# A helical minibinder against a bacterial transcriptional activator domain protein

The target is a bacterial transcriptional activator domain-containing protein from Actinomycetota, and the sequence used here may be just one domain of it.

Target sequence: MYSRPPEHGPESAYELFARGTRLLREGHQHQAALLLSRAKLLEPEKASIREALGRALFMSGRVGPARREFAKAVQLDPANDYAHFALALACERTGERGRALGHLRLAVAMRPGVDDYEAALARLAG

Its binding site is a mostly helical surface that mixes hydrophobic and charged residues. The binder is a 65-residue chain with two helices and an acidic tail.

Starting binder: DEEEEEELLKEIIGAIRKIRKLKEPAKNSKNGFKLEKLLKKLVSRLKELVKEWFEIEDEEDDEDE

Folding the sequences together gives this model.
Amino acid sequence: MYSRPPEHGPESAYELFARGTRLLREGHQHQAALLLSRAKLLEPEKASIREALGRALFMSGRVGPARREFAKAVQLDPANDYAHFALALACERTGERGRALGHLRLAVAMRPGVDDYEAALARLAG
Amino acid sequence: DEEEEEELLKEIIGAIRKIRKLKEPAKNSKNGFKLEKLLKKLVSRLKELVKEWFEIEDEEDDEDE
């Protein structure tokens, strides 16, 4: 067990983002959402932070708020295939099937051959 | 109206494919500045098209009175 020296200043958005995404991998989605919300306050126009926060919210069952964060992530970086995929899953959960299909088509166009994207598209298209 | 959404979606997909092609070329950085300028313009267009497709509007700005 080791301790870190006192911080020279407040945590950066990147440090909060890195800790938050690690917490997500460890299944601590509620703590991740807290850190990622603080990262968002520091850098509100970082698409990666919005995407990670959306994931934390989605895994917490807060699908409406997750959809809004994923939508903003797409606005900020419209060429991010994963953000479109994540938004589509959230749209599916909120009953917005048409939007979900559209975003899945975009994710597949951006990165063809990703099994998860194509499986989701096939499932929703029918 | 569904036709309009489908045409917009096709336009967005086309823009995505152009961006991917521009990022694929190359190792050859001699045209990098011109390529980066063109890519920036296409990314800007993609952002506008996605906003249009979302029908995302700033509802706080729509005060009727």

One stretch of the target site runs from the helical Ala71, Val74 and Gln75, through a loop bearing Pro78 and Ala79, to His84 and Leu87. Another presents Gly98, Arg99, Gly102, His103, Arg105, Leu106, Ala109 and Met110 along a helix, followed by Pro112 in a loop. Throughout, any residue numbered above 65 belongs to the target.

None of these binders has been made or assayed, so all structures and binding effects are predictions. Each variant is built on the running best and compared with it, and its swaps carry forward only if it ranks higher. The starting design cannot be placed reliably on the target.

## The two binder helices and the tail

The first variant swaps Ile13 to Phe in helix 1 and Leu46 to Met in helix 2. Predicted binding is essentially unchanged. Both positions stay hydrophobic, one gaining a ring and the other flexibility, and the binder still has no well-defined position on the target.

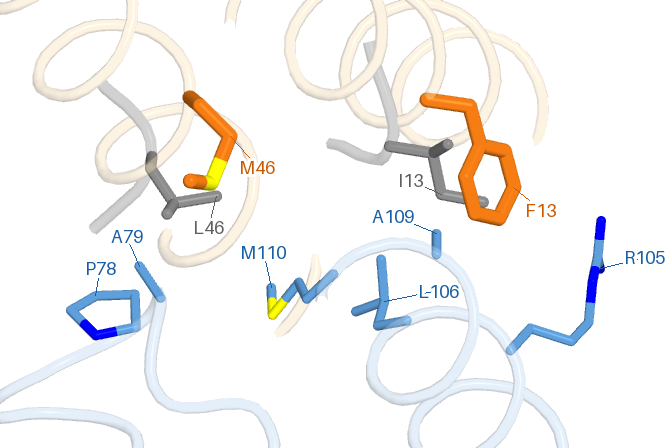
Ile13 to Phe and Leu46 to Met near target Pro78, Ala79, Leu106 and Met110, with old side chains in gray, new ones in orange and target residues in blue. In every panel, a dashed line is a polar contact in that particular model; the description keeps to bonds found in a majority of the models.

With Lys23 to Arg in helix 1 and Glu57 to Trp in helix 2, the design ranks higher and becomes the running best. It now docks in a defined way, with Trp57 lying against target Arg99 and Arg23 making no lasting contact. A broad indole ring suits the long, flat-tipped side chain of arginine, so Trp57 is the likelier contributor, although the swaps are not tested apart.

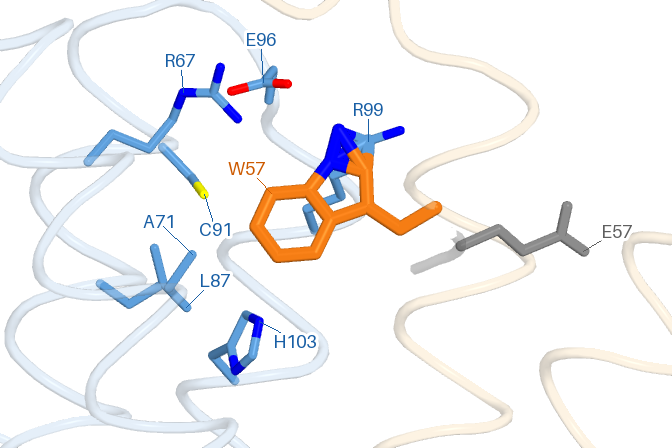
Glu57 to Trp near target Ala71, Leu87, Arg99 and His103, with the old binder superimposed on the new pose.

In the tail, Glu60 to Arg and Glu63 to Asp leave predicted binding about the same. Position 60 stays free of the target with either charge, and the shorter Asp63 gives up only a glancing contact with target Arg68. These positions appear to contribute little, and neither swap is kept.

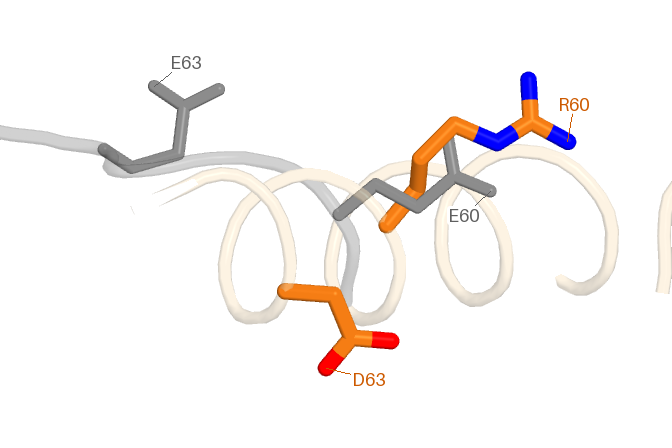
Glu60 to Arg and Glu63 to Asp, with the old binder superimposed on the new pose and no target residue near enough to draw.

## The face turned toward the target

Leu9 to Lys and Ile13 to Tyr in helix 1, together with Lys47 to Met in helix 2, are expected to hurt. In the running best, Leu9 covers target Gly102, Ile13 meets Arg105 and Leu106, and Lys47 leans on Pro78. The variant no longer docks reliably. Glycine leaves room on a helix for a hydrophobic partner, and a lysine there may suffer from both partial burial and the nearby target arginines.

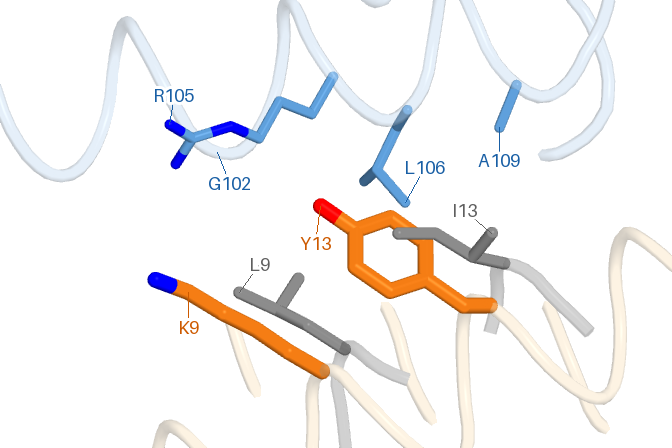
Ile13 to Tyr and Leu9 to Lys opposite target Gly102, Arg105, Leu106 and Ala109.

When Arg20 to Tyr in helix 1 is paired with Asp64 to Phe in the tail, predicted binding is weaker. Arg20 rests against target Met110 and Pro112, whereas Asp64 has no regular partner. After the swaps, the binder's placement is uncertain. A rigid ring may follow the end of the target helix less well than a flexible arginine does.

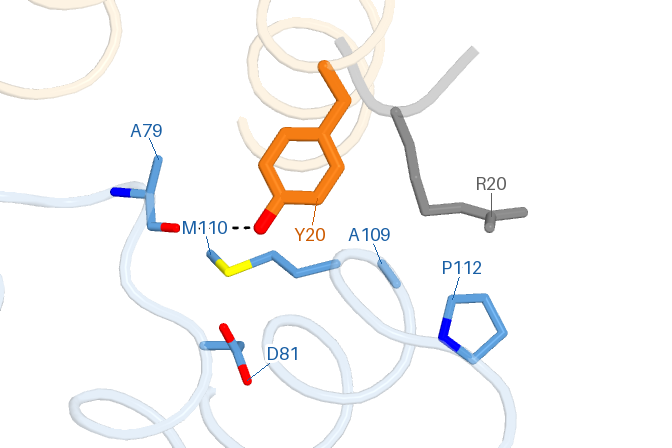
Arg20 to Tyr among target Ala79, Asp81, Met110 and Pro112.

Along helix 2, Leu46 to Arg, Lys47 to Thr and Trp53 to His sharply reduce predicted binding. Beforehand, Leu46 covers target Pro78 and Ala79, Lys47 also meets Pro78, and Trp53 spans Gly102, His103 and Leu106. No dependable docking remains afterward. Putting a charge against the nonpolar loop and shrinking the ring over the glycine are both plausible costs.

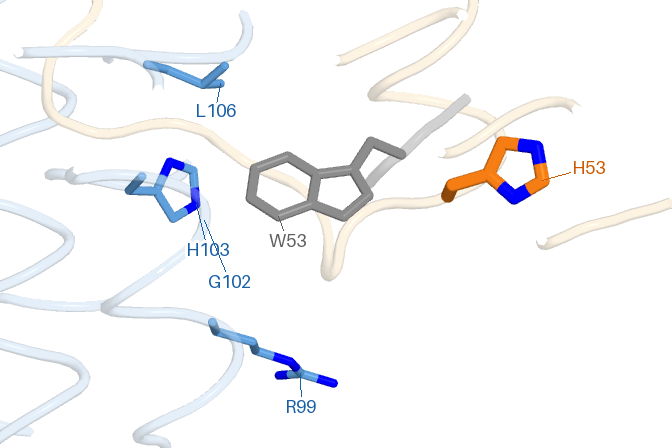
Trp53 to His near target Arg99, Gly102, His103 and Leu106, with the variant superimposed on the earlier pose.

The helix 1 pair Glu6 to Gln and Arg20 to Leu ranks lower. Neutral glutamine cannot reproduce the salt bridge from Glu6 to target Arg105, and leucine may be too short to replace arginine against Met110 and Pro112. Either loss could explain why the variant finds no clear position.

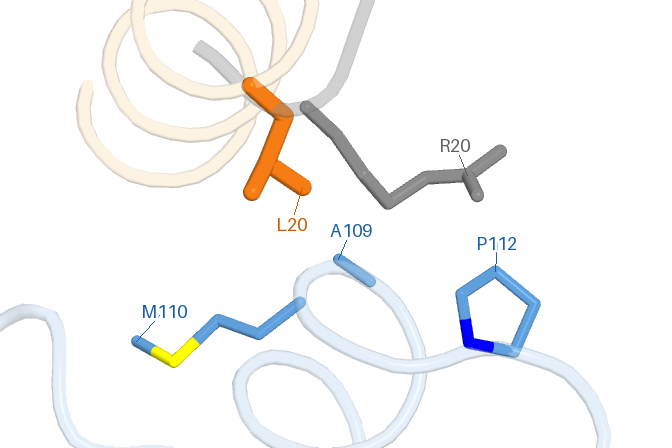
Arg20 to Leu beside target Ala109, Met110 and Pro112.

Trp53 to Phe, Phe54 to His and Trp57 to Gln alter the aromatic cluster of helix 2, and predicted binding is reduced. In the running best, Phe54 sits among target Ala71, Val74, Gln75 and His103, flanked by Trp53 over Gly102 and Trp57 on Arg99. The replacements offer less nonpolar surface, which may be why the modelled complex becomes uncertain.

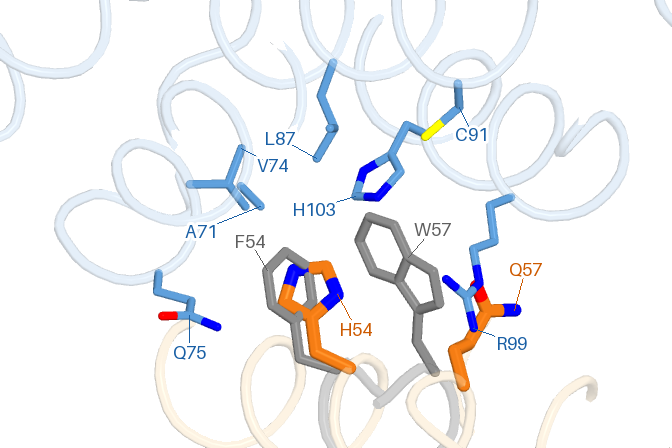
Phe54 to His and Trp57 to Gln near target Ala71, Val74, Arg99 and His103, with the variant superimposed on the earlier pose.

## Around target Leu106 and Arg105

Val43 to Ile and Val50 to Leu each add a carbon to a helix 2 side chain. Predicted binding is much stronger, and both enter the running best. Where Val50 meets target Pro78, Leu50 reaches Leu106, while position 43 has no persistent contact in either form. The longer leucine plausibly fills the interface better, but the whole binder also moves. Glu5 gains a salt bridge to target Arg105, Ile13 and Ile16 leave Leu106 and pick up Met110 and Ala79 respectively, and Leu9 lifts off Gly102.

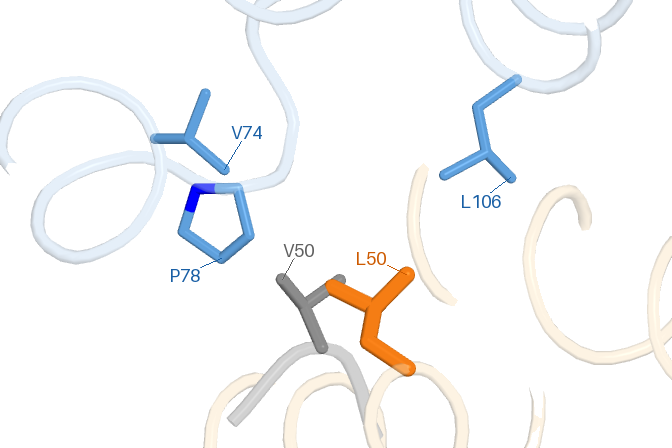
Val50 to Leu with target Val74, Pro78 and Leu106.

A variant carrying Arg20 to Ile, Lys47 to Leu and, late in helix 2, Asp58 to Trp ranks far lower. In the running best, Arg20 hydrogen-bonds to the backbone of target Ala79 and pairs with Asp81, despite the like charge of Arg111 nearby. Ile20 retains none of this. Trp58 still lies against target Arg99 but cannot form the aspartate's salt bridge. The binder shifts, and Leu47 settles on Pro78, apparently too small a return for the lost polar interactions.

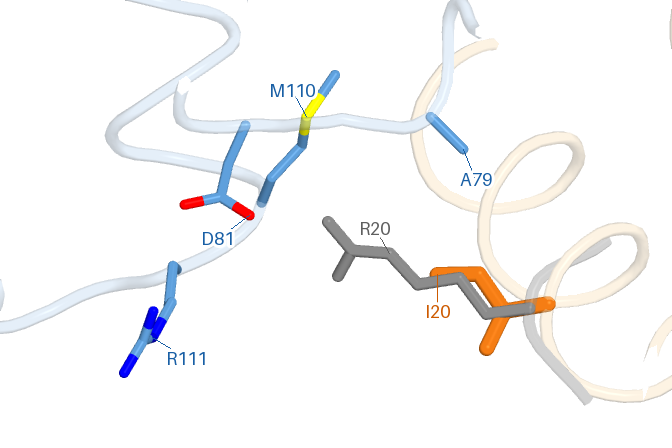
Arg20 to Ile near target Ala79, Asp81, Met110 and Arg111.

Combining Ile16 to Leu, Lys47 to Tyr and Trp57 to Leu is expected to hurt badly. Before the swaps, Ile16 contacts target Ala79 and Met110, Lys47 grazes Gln75, and Trp57 spreads across Leu101, Gly102 and Arg105. The variant has no trustworthy docking geometry. Leucine probably cannot cover the surface that the indole does, though the other changes in shape may add to the loss.

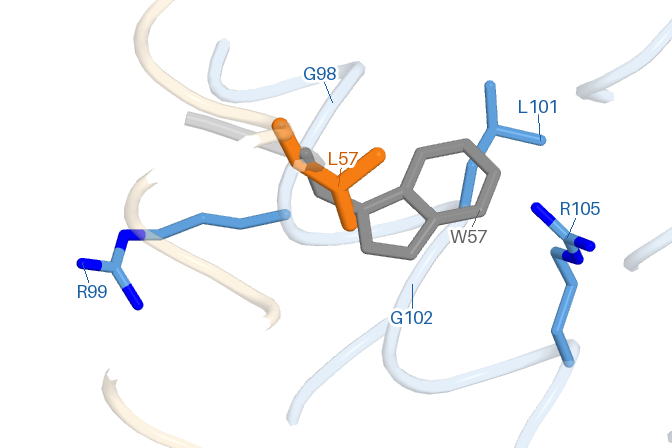
Trp57 to Leu beside target Arg99, Leu101, Gly102 and Arg105.

With Glu5 to Asp and Ile19 to Met in helix 1, plus Phe54 to Gln, predicted binding is much weaker. Asp5 loses the salt bridge to target Arg105, and Met19 makes fuller contact with Ala79. Phe54 lies across Gly102, His103 and Leu106, whereas Gln54 only skims Gln75, Arg99 and His103. As the binder moves, Leu9 and Leu50 gain contacts while Ile13, Ile16 and Arg20 lose some. Replacing a well-packed ring with a polar amide is a likely cost.

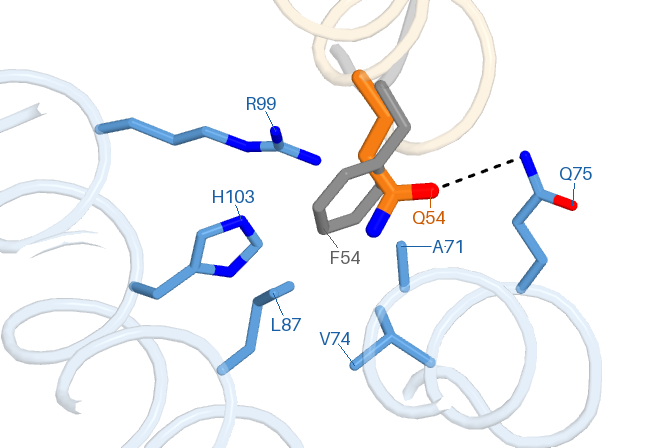
Phe54 to Gln near target Val74, Gln75, Arg99 and His103, with the old binder superimposed on the new pose.

Glu5 to Ala, Ile12 to Met and Pro25 to Leu, all in helix 1, improve predicted binding and are carried forward. Met12 keeps the contact with target Leu106, and position 25 remains off the interface. Ala5 gives up the Arg105 salt bridge, which therefore seems dispensable from this position.

The binder shifts again, bringing Leu9 onto target Gly102, Arg105 and Leu106, while Ile13 leaves Met110 and both Ile16 and Arg20 leave Ala79. All three new residues are good helix formers, so a steadier helix may contribute, but the contacts do not single out a cause.

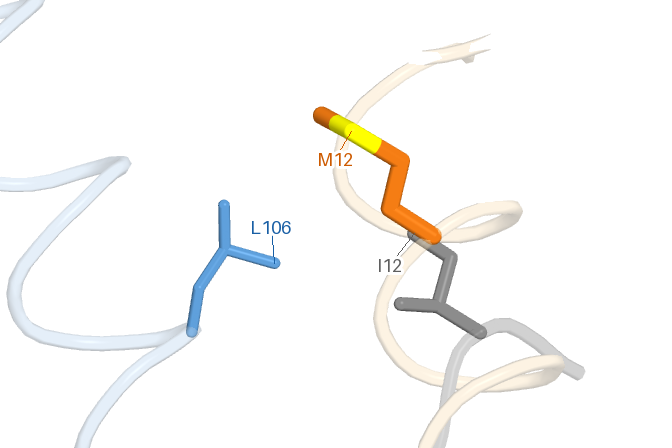
Ile12 to Met next to target Leu106.

## The pocket by target Val74 and the edge by Met110

After Arg20 to Lys and Phe54 to Ile, the design ranks far lower. Phe54 in the running best occupies a pocket lined by target Ala71, Val74, Gln75, Leu87, Arg99 and His103, but Ile54 merely brushes Arg99. Lys20 holds on to Met110 and loses Pro112, and a new salt bridge from binder Asp61 to Arg99 does not compensate. Isoleucine branches close to the backbone and may be the wrong shape to enter the pocket.

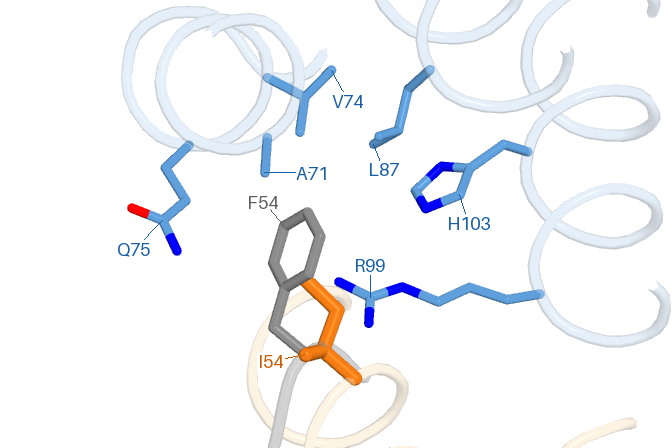
Phe54 to Ile with target Ala71, Val74, Gln75, Leu87, Arg99 and His103.

Pairing Arg20 to Lys with Lys47 to Leu reduces predicted binding. Lys20 again keeps target Met110 and loses Pro112, this time adding a hydrogen bond to the backbone of Ala109. Position 47 moves from Pro78 to Gln75. Positive charge alone may not replace arginine's reach and flat guanidinium group. The milder loss here also suggests that Ile54 carries a cost of its own in the preceding variant.

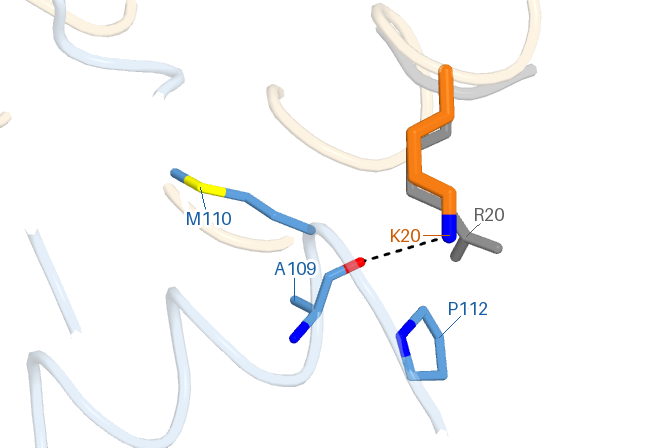
Arg20 to Lys alongside target Ala109, Met110 and Pro112.

For Ile43 to Leu with Phe54 to Leu, predicted binding is about unchanged, and the running best stands. Position 43 trades a faint contact with target Pro78 for one with Ala79. Leu54 retains only Gln75 among the pocket residues, so the contacts do not explain the tolerance. An aromatic ring does not appear essential here.

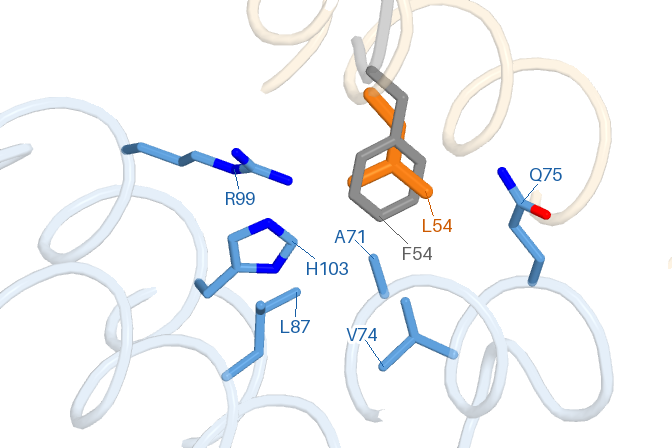
Phe54 to Leu near target Ala71, Val74, Gln75 and His103.

Lys47 to Ser, Phe54 to Met and Asp61 to Glu are together expected to help, giving a new running best. The small Ser47 still meets target Pro78, Met54 fits against Ala71, Val74 and His103, and tail position 61 stays unengaged. Binder Trp53 gains contact with Arg99 while losing a hydrogen bond to His103. Unbranched methionine may adapt well to the pocket, and removing a lysine may suit an arginine-bearing site, but the credit cannot be divided.

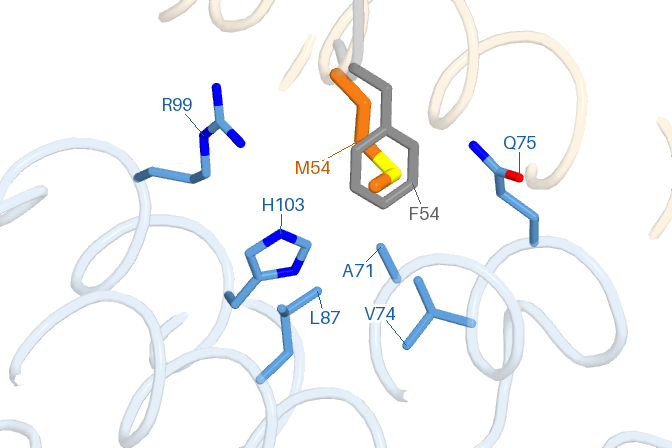
Phe54 to Met among target Ala71, Val74, Leu87 and His103.

With Ile16 to Gln, Arg20 to Ala and Trp53 to Phe, predicted binding falls steeply. Ile16 spans target Leu106, Ala109 and Met110, of which the polar Gln16 keeps only Met110. Ala20 reaches neither Met110 nor Pro112. Phe53 stays over Gly102 and His103 but loses Arg99, and the backbone hydrogen bond between binder Trp57 and Arg99 also disappears. Thinner contact on both helices probably accounts for the drop.

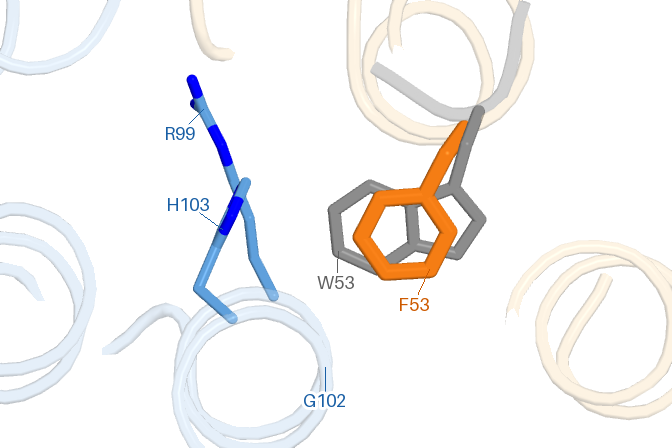
Trp53 to Phe opposite target Arg99, Gly102 and His103.

Ile16 to Val, with Glu65 to Gln at the tip of the tail, ranks about level and is not kept. Val16 retains target Ala109 and Met110 but loses Leu106, while binder Ile13 gains contact with Arg105. Position 65 has no stable partner either way. Position 16 thus seems to tolerate a smaller hydrophobic residue that branches as isoleucine does.

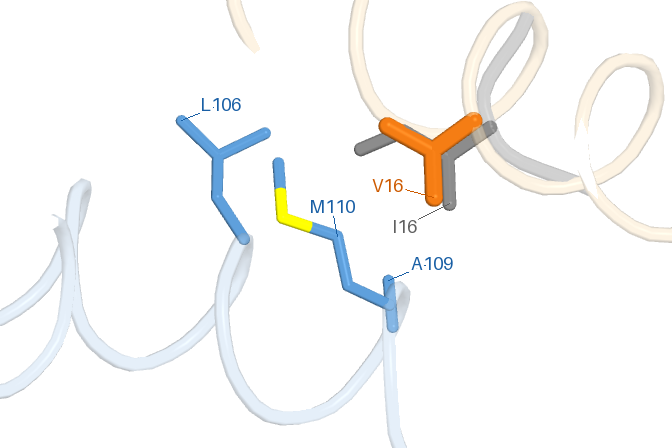
Ile16 to Val facing target Leu106, Ala109 and Met110.

## The interface as a whole

The overall best is the variant that introduces Ser47, Met54 and Glu61. It inherits Arg23, Trp57, Ile43, Leu50, Ala5, Met12 and Leu25 from earlier swaps. It ranks far above the starting design, and its interface is predicted with confidence.

Final binder: DEEEAEELLKEMIGAIRKIRKLRELAKNSKNGFKLEKLLKKLISRLSELLKEWMEIWDEEEDEDE

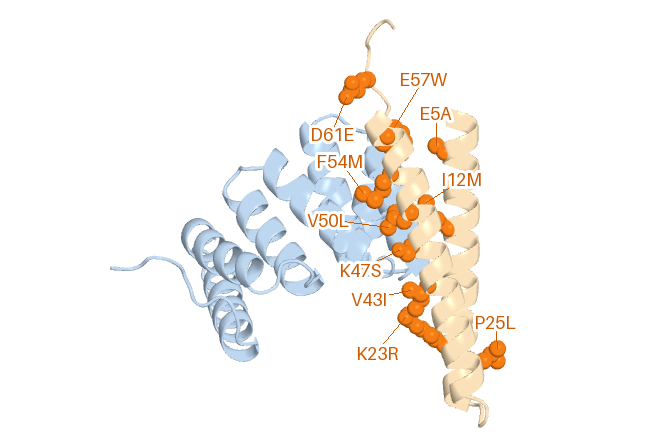
The final complex, with the target in pale blue, the binder in pale orange and side chains that differ from the start as orange spheres.

The predictions favor a hydrophobic face spread across both binder helices, with acidic residues at its margins. On helix 1, Leu9, Met12, Ile13 and Ile16 supply nonpolar side chains to the target strip of Gly102, Arg105, Leu106, Ala109 and Met110, and valine is acceptable at 16. Arginine is preferred at 20, against target Met110 and Pro112. Every variant replacing it ranks lower, though each has other swaps too.

On helix 2, the favored arrangement puts Leu46 and a small Ser47 at the target's Pro78 loop, and Leu50 against Val74, Pro78 and His84. Position 54 suits a hydrophobic side chain that does not branch next to the backbone: methionine in the best design, with phenylalanine and leucine also workable. Broad tryptophan rings at 53 and 57 cover the surface around target Gly98, Arg99, Gly102 and His103. Binder Glu6 and Asp58 complete the interface with salt bridges to Arg105 and Arg99, respectively.

As far as combined swaps can show, the predictions argue against positive charges at binder positions 9 and 46, polar residues at 16 and 54, isoleucine at 54, smaller side chains at 53 and 57, and loss of the acids at 6 and 58. Changes to the tail show no clear benefit of their own.